User: The target's very last residue, a histidine, sits inside the proposed binding site with aromatic side chains of the binder around it. What kind of surface is this? Here are the sequences.

Target, a CHRD domain-containing protein from Bacillaceae: MYNDYFYIAELTGSQESPPVRTYADGTTLFHVSRKGNEIRYRLAANNIKNMTQAHIQVGRRNINGPVVAFLSSEGASLGEQETILEGFLTSADLTGPLKDKSISDLVDLMNAGKAYVNIHSKTYPNGEIRGKITQH
Starting binder, a nanobody: EVQLVESGGGLVQPGGSLRLSCAASDYTSSIEYTGWYRQAPGKGREFVAAIIRDDFTNYADSVKGRFTISRDNSKNTVYLQMNSLRAEDTAVYYCAAVDLYYSARMYWGQGTQVTVSS

Backbone model:
């Protein structure tokens, strides 16, 4: 990669499979570095009660697939109207089917429409809100 | 809630220039991403340019070298300087933002018309 790239996921319950009826929603911004070896992320979520996990997973629309990166394992509702999480991903952070792969391999999945963000909660342990990662 | 107001659109001749503005109504320290998008009649909305809080930028290939995105934090405003305009740049231009304080979605402006014709 010779440019910085931005990816956004807009998260809703209607994108879960099967759909989840919830007032929760969220947004994740990804910034892929010019070298293509690092992704900075910032995730915001509203109206999540007892958030447990946030992941990048593999799957197209209506397909639930394996986790390939953790965005947070400790995100919990803190009594505010929103949760904000941030961090960095490198190849060392990749897991599941992307274990021992590169950030470039994750970006390829994102460009192919095969990657989504999923936020889990105590009420919805398989996911409460989800959004496809799209390039911007 | 963040409100975005676009301005600076208009009618311009091919080869001309316009400067679009996207003014945010709220505290800009929570805005992580501002992007410009455009939609021509009968087409989908397409990405034009973006700037993030750290001043990293990206551009669609069709506008590289002609358009420049910039930010003035003292005015809570993001600009799109459009030079060497062509007929195919004719569209409604929208700004959009990701705001982590009010966030759980992208916020969109109302749009401003840019028309490039002889």
């Amino acid at each position: 990669m010779y440019n910085d790239y931005f990816y956004i996921a807009e998260l809703t319950g209607s994108q879960e499979s099967p759909p989840v009826r919830t007032y929760a929603d969220g947004t994740t911004l990804f910034h892929v570095s010019r070298k293509g070896n690092e992704i900075r992320y910032r995730l915001a979520a509203n109206n999540i009660k007892n958030m447990t996990q946030a992941h990048i997973q593999v799957g197209r629309r209506n397909i639930n697939g394996p986790v390939v990166a953790f965005l947070s394992s400790e995100g919990a509702s803190l009594g505010e109207q929103e949760t904000i999480l941030e961090g960095f991903l490198t190849s060392a952070d990749l897991t599941g089917p992307l274990k021992d792969k590169s950030i470039s391999d994750l970006v390829d999945l994102m460009n192919a429409g095969k990657a989504y963000v999923n936020i889990h909660s105590k009420t919805y342990p398989n996911g409460e809100i989800r959004g496809k990662i799209t390039q911007h | 809630e963040v409100q975005l107001v676009e301005s600076g659109g208009g009618l311009v001749q091919p080869g001309g220039s316009l400067r679009l503005s996207c003014a945010a109504s709220d505290y800009t320290s929570s805005i992580e991403y501002t992007g410009w998008y455009r939609q021509a009649p009968g087409k989908g909305r397409e990405f034009v340019a973006a700037i993030i809080r750290d001043d990293f930028t990206n551009y669609a290939d069709s506008v590289k070298g002609r358009f420049t995105i910039s930010r003035d934090n003292s005015k809570n405003t993001v600009y799109l300087q459009m030079n060497s305009l062509r007929a195919e740049d004719t569209a409604v231009y929208y700004c959009a933002a990701v705001d982590l304080y009010y966030s759980a979605r992208m916020y969109w402006g109302q749009g401003t018309q840019v028309t490039v014709s002889s």

Model: That histidine is target H136, which meets the binder's Y33, Y37, F47 and M106. Beside it is a greasy patch, target F6, I8 and L29, covered by binder Y33 and by A50, I52 and F56 of CDR2. Further along come positive charges, target R40 and R42, paired with binder D54 and E32. CDR3 runs past target T27 and A44. All of this, structures and binding changes alike, is a model's computation; nothing was measured in a lab.

User: Take N58W, V98Q and A104Y together. In CDR2, the N58 side chain hydrogen-bonds to the backbone of target D4 and rests on target F6. In CDR3, V98 lies against target T27, while A104 sits on target D25 and G26 and its backbone bonds to T27. Does the trio improve predicted binding?

Model: No, it is predicted to make binding much worse, so the working design stays as it was. The model settles on no reliable pose, leaving no new contacts to read. Bulky tyrosine may not fit where small alanine sat, but three joint substitutions can't be told apart.

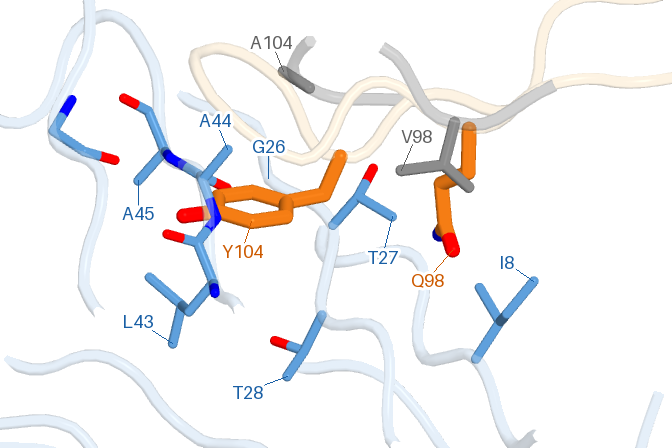
Binder A104Y and V98Q laid onto the earlier design's pose, near target T27 and A44 (old side chains gray, new orange, target blue). Dashes in these pictures mark polar contacts in a single prediction; the text counts only contacts that most of the models share.

User: Next, T57Q, L100H and R105Y. T57 in CDR2 only grazes target D4 and F6; in CDR3, L100 covers target R42 and A44, and R105 offers a backbone hydrogen bond to target T27. Would these compromise the binder's predicted hold?

Model: Yes, severely, by prediction; the working design is kept. Again no trustworthy pose emerges. Histidine is more polar than the leucine it replaces beside target A44, which may contribute, but the variant doesn't isolate it.

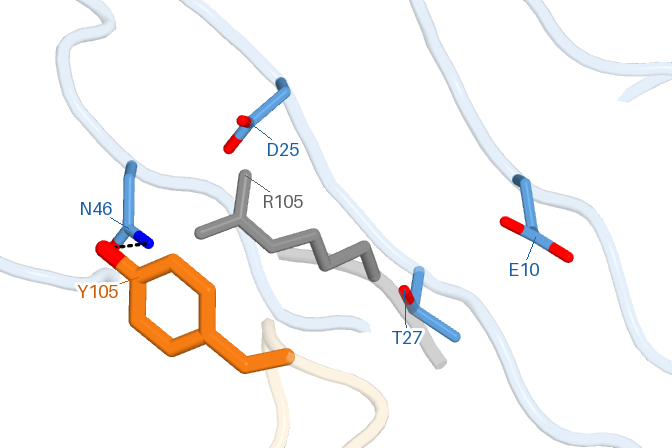
Binder R105Y, with target E10, D25, T27 and N46.

User: My colleague thinks the F56R, R105K variant has weaker predicted binding than the working design. F56, in CDR2, packs against target D4, F6 and H31; R105 still has its backbone bond to target T27. Is that right?

Model: The prediction sides with your colleague, and by a wide margin, so neither substitution is carried forward. No dependable pose is found. F56R puts a charge where an aromatic ring met target F6, a plausible cost, though R105K came with it.

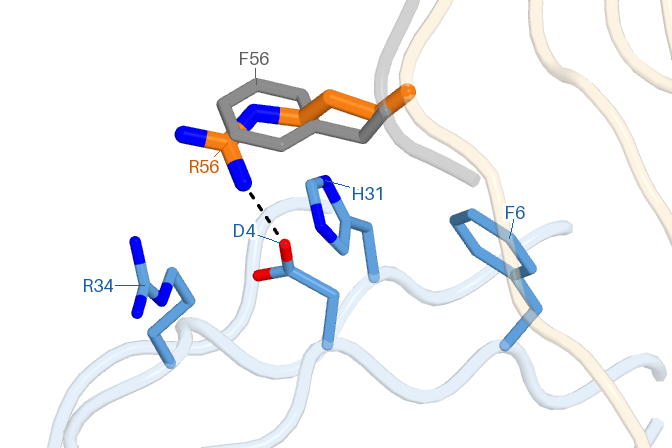
Binder F56R, with target D4, F6, H31 and R34.

User: Now a single substitution, A104Q, at the CDR3 alanine on target D25 and G26. Does predicted binding rise?

Model: No, it is predicted to fall sharply, and A104 stays. With no confident placement, the new contacts are unknown. Since nothing else changed, the loss belongs to this substitution; glutamine is longer and more polar than alanine, and probably suits the spot less.

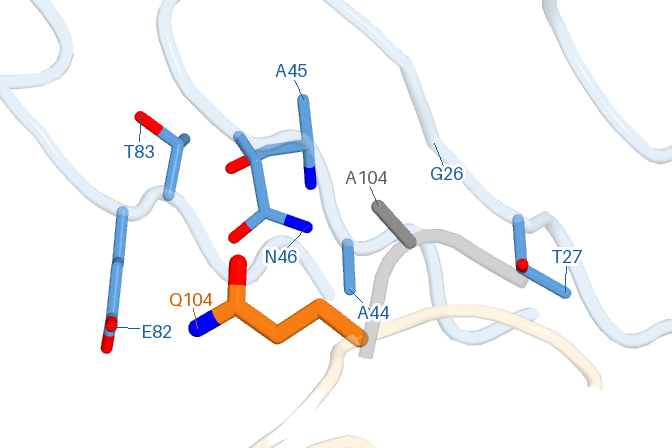
Binder A104Q, with target G26, T27, A44, A45 and N46 among the residues drawn.

User: I'm working through a panel of designs and would value your view on E32G with L100A. E32, in CDR1, forms a salt bridge with target R42, and L100 packs on target R42 and A44. Is the binder expected to stick better?

Model: No, much worse by prediction; the working design is unchanged. The pose can't be pinned down. The variant removes a negative charge facing an arginine and trims a greasy side chain, and either could hurt.

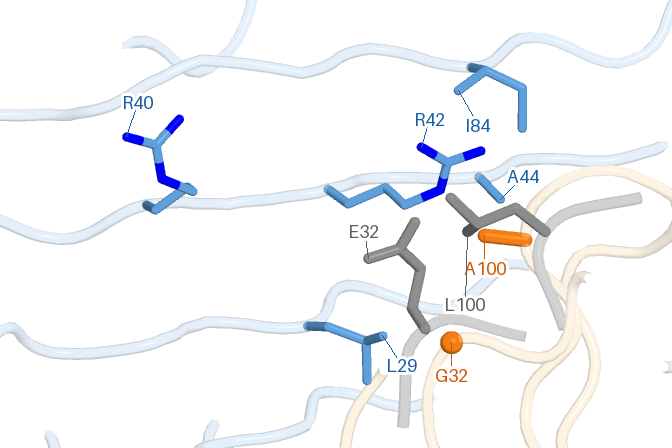
Binder L100A and E32G, with target L29, R40, R42, A44 and I84.

User: What does L100A do alongside A104I? L100 covers target R42 and A44, and A104 sits by target D25 and G26.

Model: The pair is predicted to weaken binding greatly, so both original residues remain. No pose is reliable here either. Isoleucine is greasy but bulkier than alanine, so size may matter at 104; the shortened residue 100 blurs that reading.

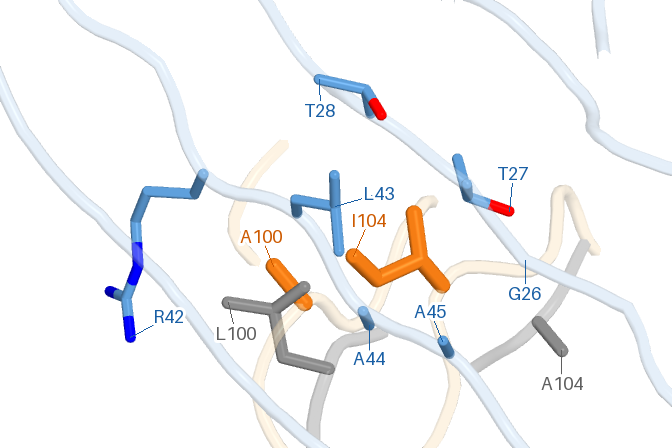
Binder A104I and L100A laid onto the earlier design's pose, near target G26, T27, R42 and A44.

User: Does R53Q with N58Y improve predicted binding? Both are in CDR2. R53 sits close to target R42, positive beside positive, and N58 reaches the backbone of target D4.

Model: No, the model expects much worse binding, and the working design holds its place. It gives no firm pose. Relieving the like charges evidently didn't rescue the variant; losing the asparagine's bond to the target D4 backbone may be part of the cost.

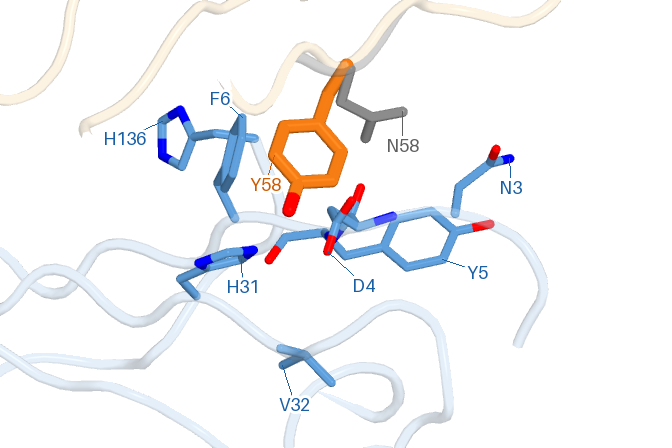
Binder N58Y laid onto the earlier design's pose, with target D4, F6, H31 and H136 among the residues drawn.

User: Would A104P compromise the predicted hold? The alanine touches target D25 and G26, and its backbone bonds to target T27.

Model: Unlikely; the hold is predicted to tighten greatly, and A104P becomes part of the working design. P104 keeps the backbone bond to target T27 and now packs on target G26, A44, A45 and N46. A compact, nonpolar side chain probably suits this surface, and here the substitution stands alone.

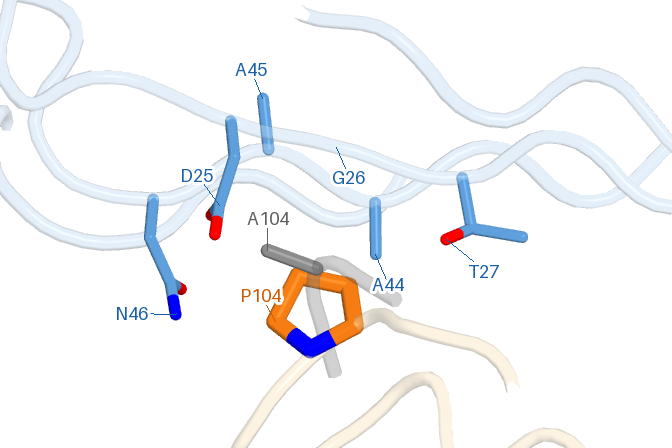
Binder A104P, with target D25, G26, T27, A44, A45 and N46.

User: My colleague expects D54E with Y101R to have weaker predicted binding than this new working design. D54, in CDR2, has a salt bridge with target R40; Y101, in CDR3, only brushes target E82 and I84. Do you agree?

Model: Not quite; predicted binding is about the same, so neither substitution is adopted. E54 pairs with both target R40 and R42, but R101 merely grazes target E82. Elsewhere, P104 loses target A45 and M106 loses its backbone bond to target E10. The longer acid's gain may be offset by those losses.

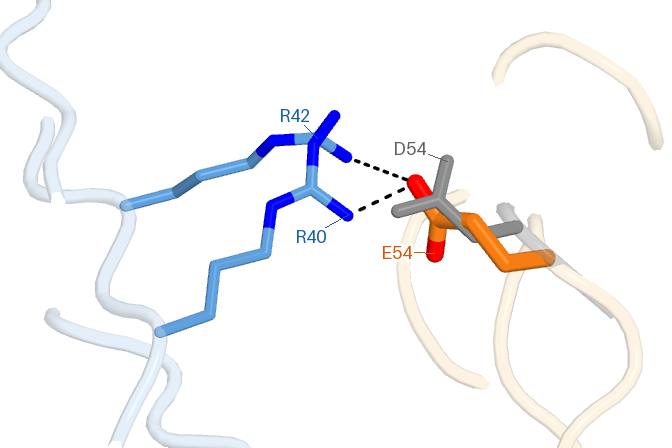
Binder D54E, with target R40 and R42.

User: Consider Y33F, F56G and M106L. Y33 in CDR1 packs on target F6, I8, L29 and H136; F56 covers target D4, F6 and H31; M106 in CDR3 rests on target I8 and H136 and has a backbone bond to target E10. Does predicted binding rise?

Model: No, it is predicted to fall steeply, and the working design stands. F33 keeps all the tyrosine's packing partners, L106 now packs only on target E10, and G56 hardly meets target D4 and F6. Losing the large ring at 56 is a likely contributor, though not an isolated one.

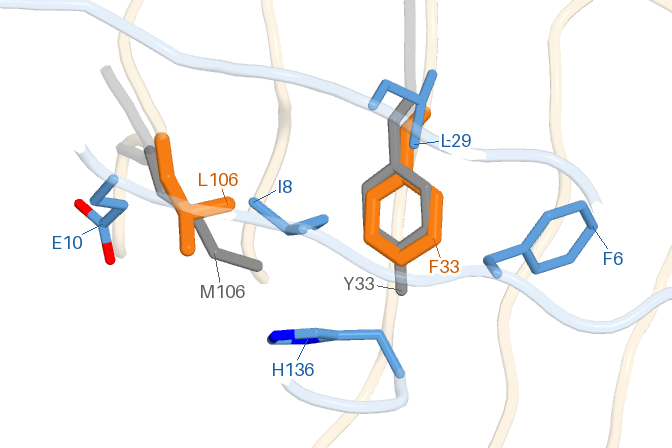
Binder Y33F and M106L, with target F6, I8, E10, L29 and H136.

User: Another from the panel: Y101I, S103G and P104T, all in CDR3. Y101 brushes target E82 and I84, S103 brushes target N46, and P104 packs on target G26, A44, A45 and N46. Is this expected to help the binder stick?

Model: No, binding is predicted to be far worse, so P104 and its neighbors stay. I101 and G103 have no lasting contact. T104 actually gains a hydrogen bond to target D25 and keeps backbone bonding to target T27, so the contacts don't fully explain the drop. Extra bonds needn't mean a better interface.

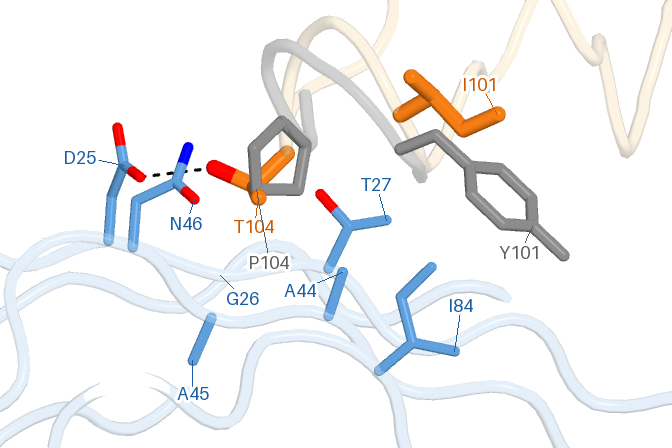
Binder P104T and Y101I, with target D25, G26, T27, A44, A45, N46 and I84.

User: What does Y101R do by itself, replacing the tyrosine that brushes target E82 and I84?

Model: It is predicted to weaken binding, clearly though not drastically, and Y101 is kept. R101 packs on target I84 but lies near target R42. Two positive charges close together probably repel.

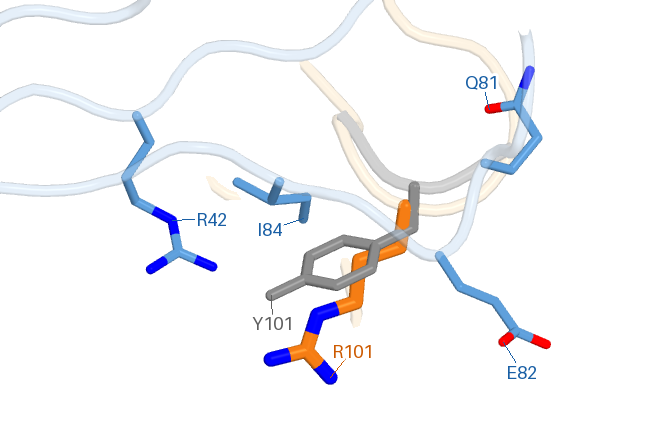
Binder Y101R, with target R42, Q81, E82 and I84.

User: Does combining E32R, R53L and L100K improve predicted binding? E32 is salt-bridged to target R42, R53 sits near that same arginine, and L100 packs on target T27, R42 and A44.

Model: No, it is predicted to be much worse, and all three original residues remain. No credible pose appears. Two of the new side chains are positive and replace residues that touched target R42, so repulsion is a reasonable suspicion.

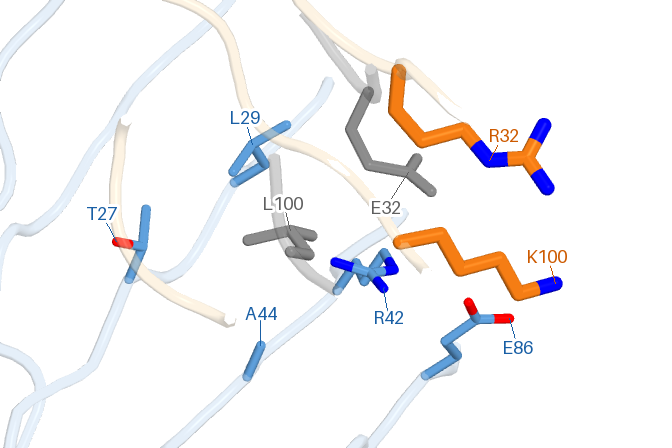
Binder L100K and E32R, with target T27, L29, R42, A44 and E86.

User: Would Y33D, I52F and L100Q loosen the predicted hold? Y33 covers target F6, I8, L29 and H136; I52 packs on target F6 and H31; L100 on target T27, R42 and A44.

Model: Yes, badly, according to the model; the working design is retained. The binder shifts. D33 has no steady contact, F52 meets target F6 and H136, and Q100 hydrogen-bonds to target T27 and to the backbone of target R42. Meanwhile the salt bridges from binder E32 and D54 disappear. A charged residue probably suits the greasy patch poorly, but the effects are mixed.

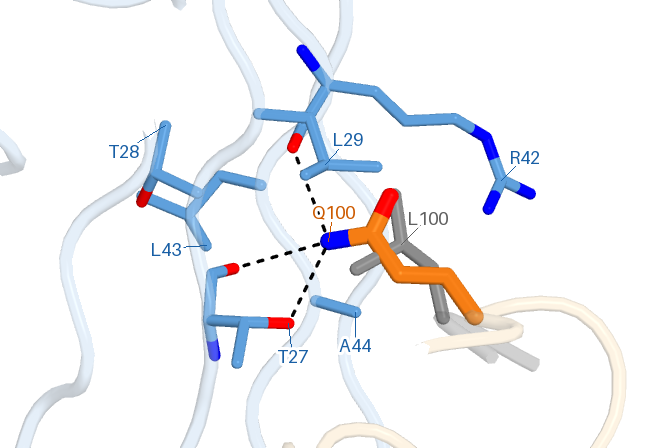
Binder L100Q, with target T27, T28, L29, R42, L43 and A44.

User: My colleague thinks Y33F, D54E and M106L together give weaker predicted binding than the working design. Y33 packs on target F6, I8, L29 and H136, D54 pairs with target R40, and M106 touches target I8 and H136, with a backbone bond to target E10. Your opinion?

Model: The prediction disagrees: modelled binding improves, and all three substitutions join A104P in the working design. F33 keeps its partners, E54 pairs with target R40 and R42, and L106 packs on target E10 without the backbone bond. The longer acid reaching a second arginine is a plausible benefit, but the three can't be separated.

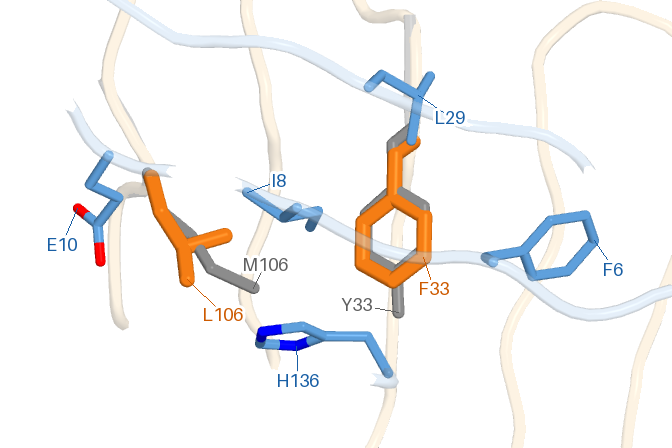
Binder Y33F and M106L, with target F6, I8, E10, L29 and H136.

User: Determine whether predicted binding rises after L100N with R105H. L100 packs on target T27, R42 and A44; R105 has a salt bridge with target D25 as well as its backbone bond to target T27.

Model: It is predicted to fall heavily, so the working design doesn't change. No pose can be relied on. Asparagine is smaller and more polar than leucine, and histidine may pair less well with an acid; either might contribute.

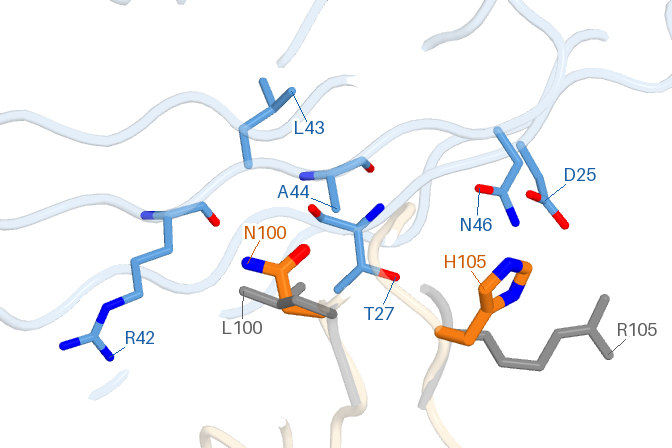
Binder L100N and R105H laid onto the earlier design's pose, with target D25, T27, R42 and A44 among the residues drawn.

User: And D99V with Y101R, both in CDR3? D99 has no steady target contact, and Y101 packs on target I84. Is the pair expected to make the binder stick better?

Model: Yes, predicted binding improves, and both are carried forward. V99 still touches nothing steadily, but R101 forms a salt bridge with target E82 and packs on target L78, E82 and I84. Y102 gains backbone bonds to target N46 and E82, while L100 loses target T27. Opposite charges at binder 101 and target E82 probably help; the role of D99V is unclear.

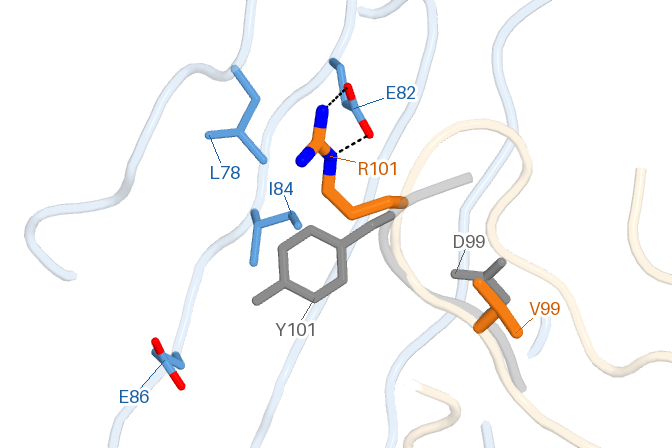
Binder Y101R and D99V, with target L78, E82, I84 and E86.

User: Which design finishes best, and what does this target want from a binder?

Model: The last variant is the overall best, predicted to bind far better than the start. It carries Y33F, D54E, D99V, Y101R, A104P and M106L.

Final binder: EVQLVESGGGLVQPGGSLRLSCAASDYTSSIEFTGWYRQAPGKGREFVAAIIREDFTNYADSVKGRFTISRDNSKNTVYLQMNSLRAEDTAVYYCAAVVLRYSPRLYWGQGTQVTVSS

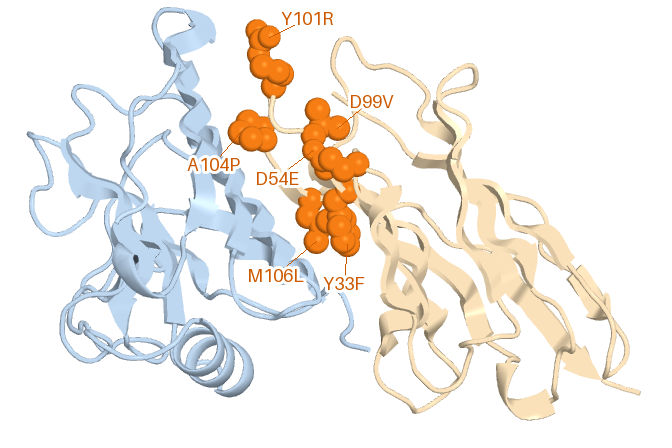
The whole final complex, target pale blue and binder pale orange, with the changed side chains as orange spheres.

The predictions favor keeping the greasy patch, target F6, I8, L29 and H136, under an aromatic ring at binder 33, with I52 and a large aromatic at 56 beside it. Facing target R40 and R42, they favor acids at 32 and 54, with glutamate at 54 able to reach both. N58 looks worth keeping for its bond to the target D4 backbone.

In CDR3, position 104 gives the clearest lesson: proline alone is predicted to help greatly and glutamine alone to hurt greatly. Leucine at 100 looks worth keeping, since every replacement fares far worse, though never on its own. The same caution applies to R105. Arginine at 101 depends on its setting: alone it sits near target R42 and is predicted to weaken binding, yet alongside D99V, in the later working design, it pairs with target E82.

What to avoid, by these predictions, is positive charge crowding target R42, polar or charged side chains on the greasy patch, and bulk at 104. Where substitutions came together, treat these as leads rather than rules.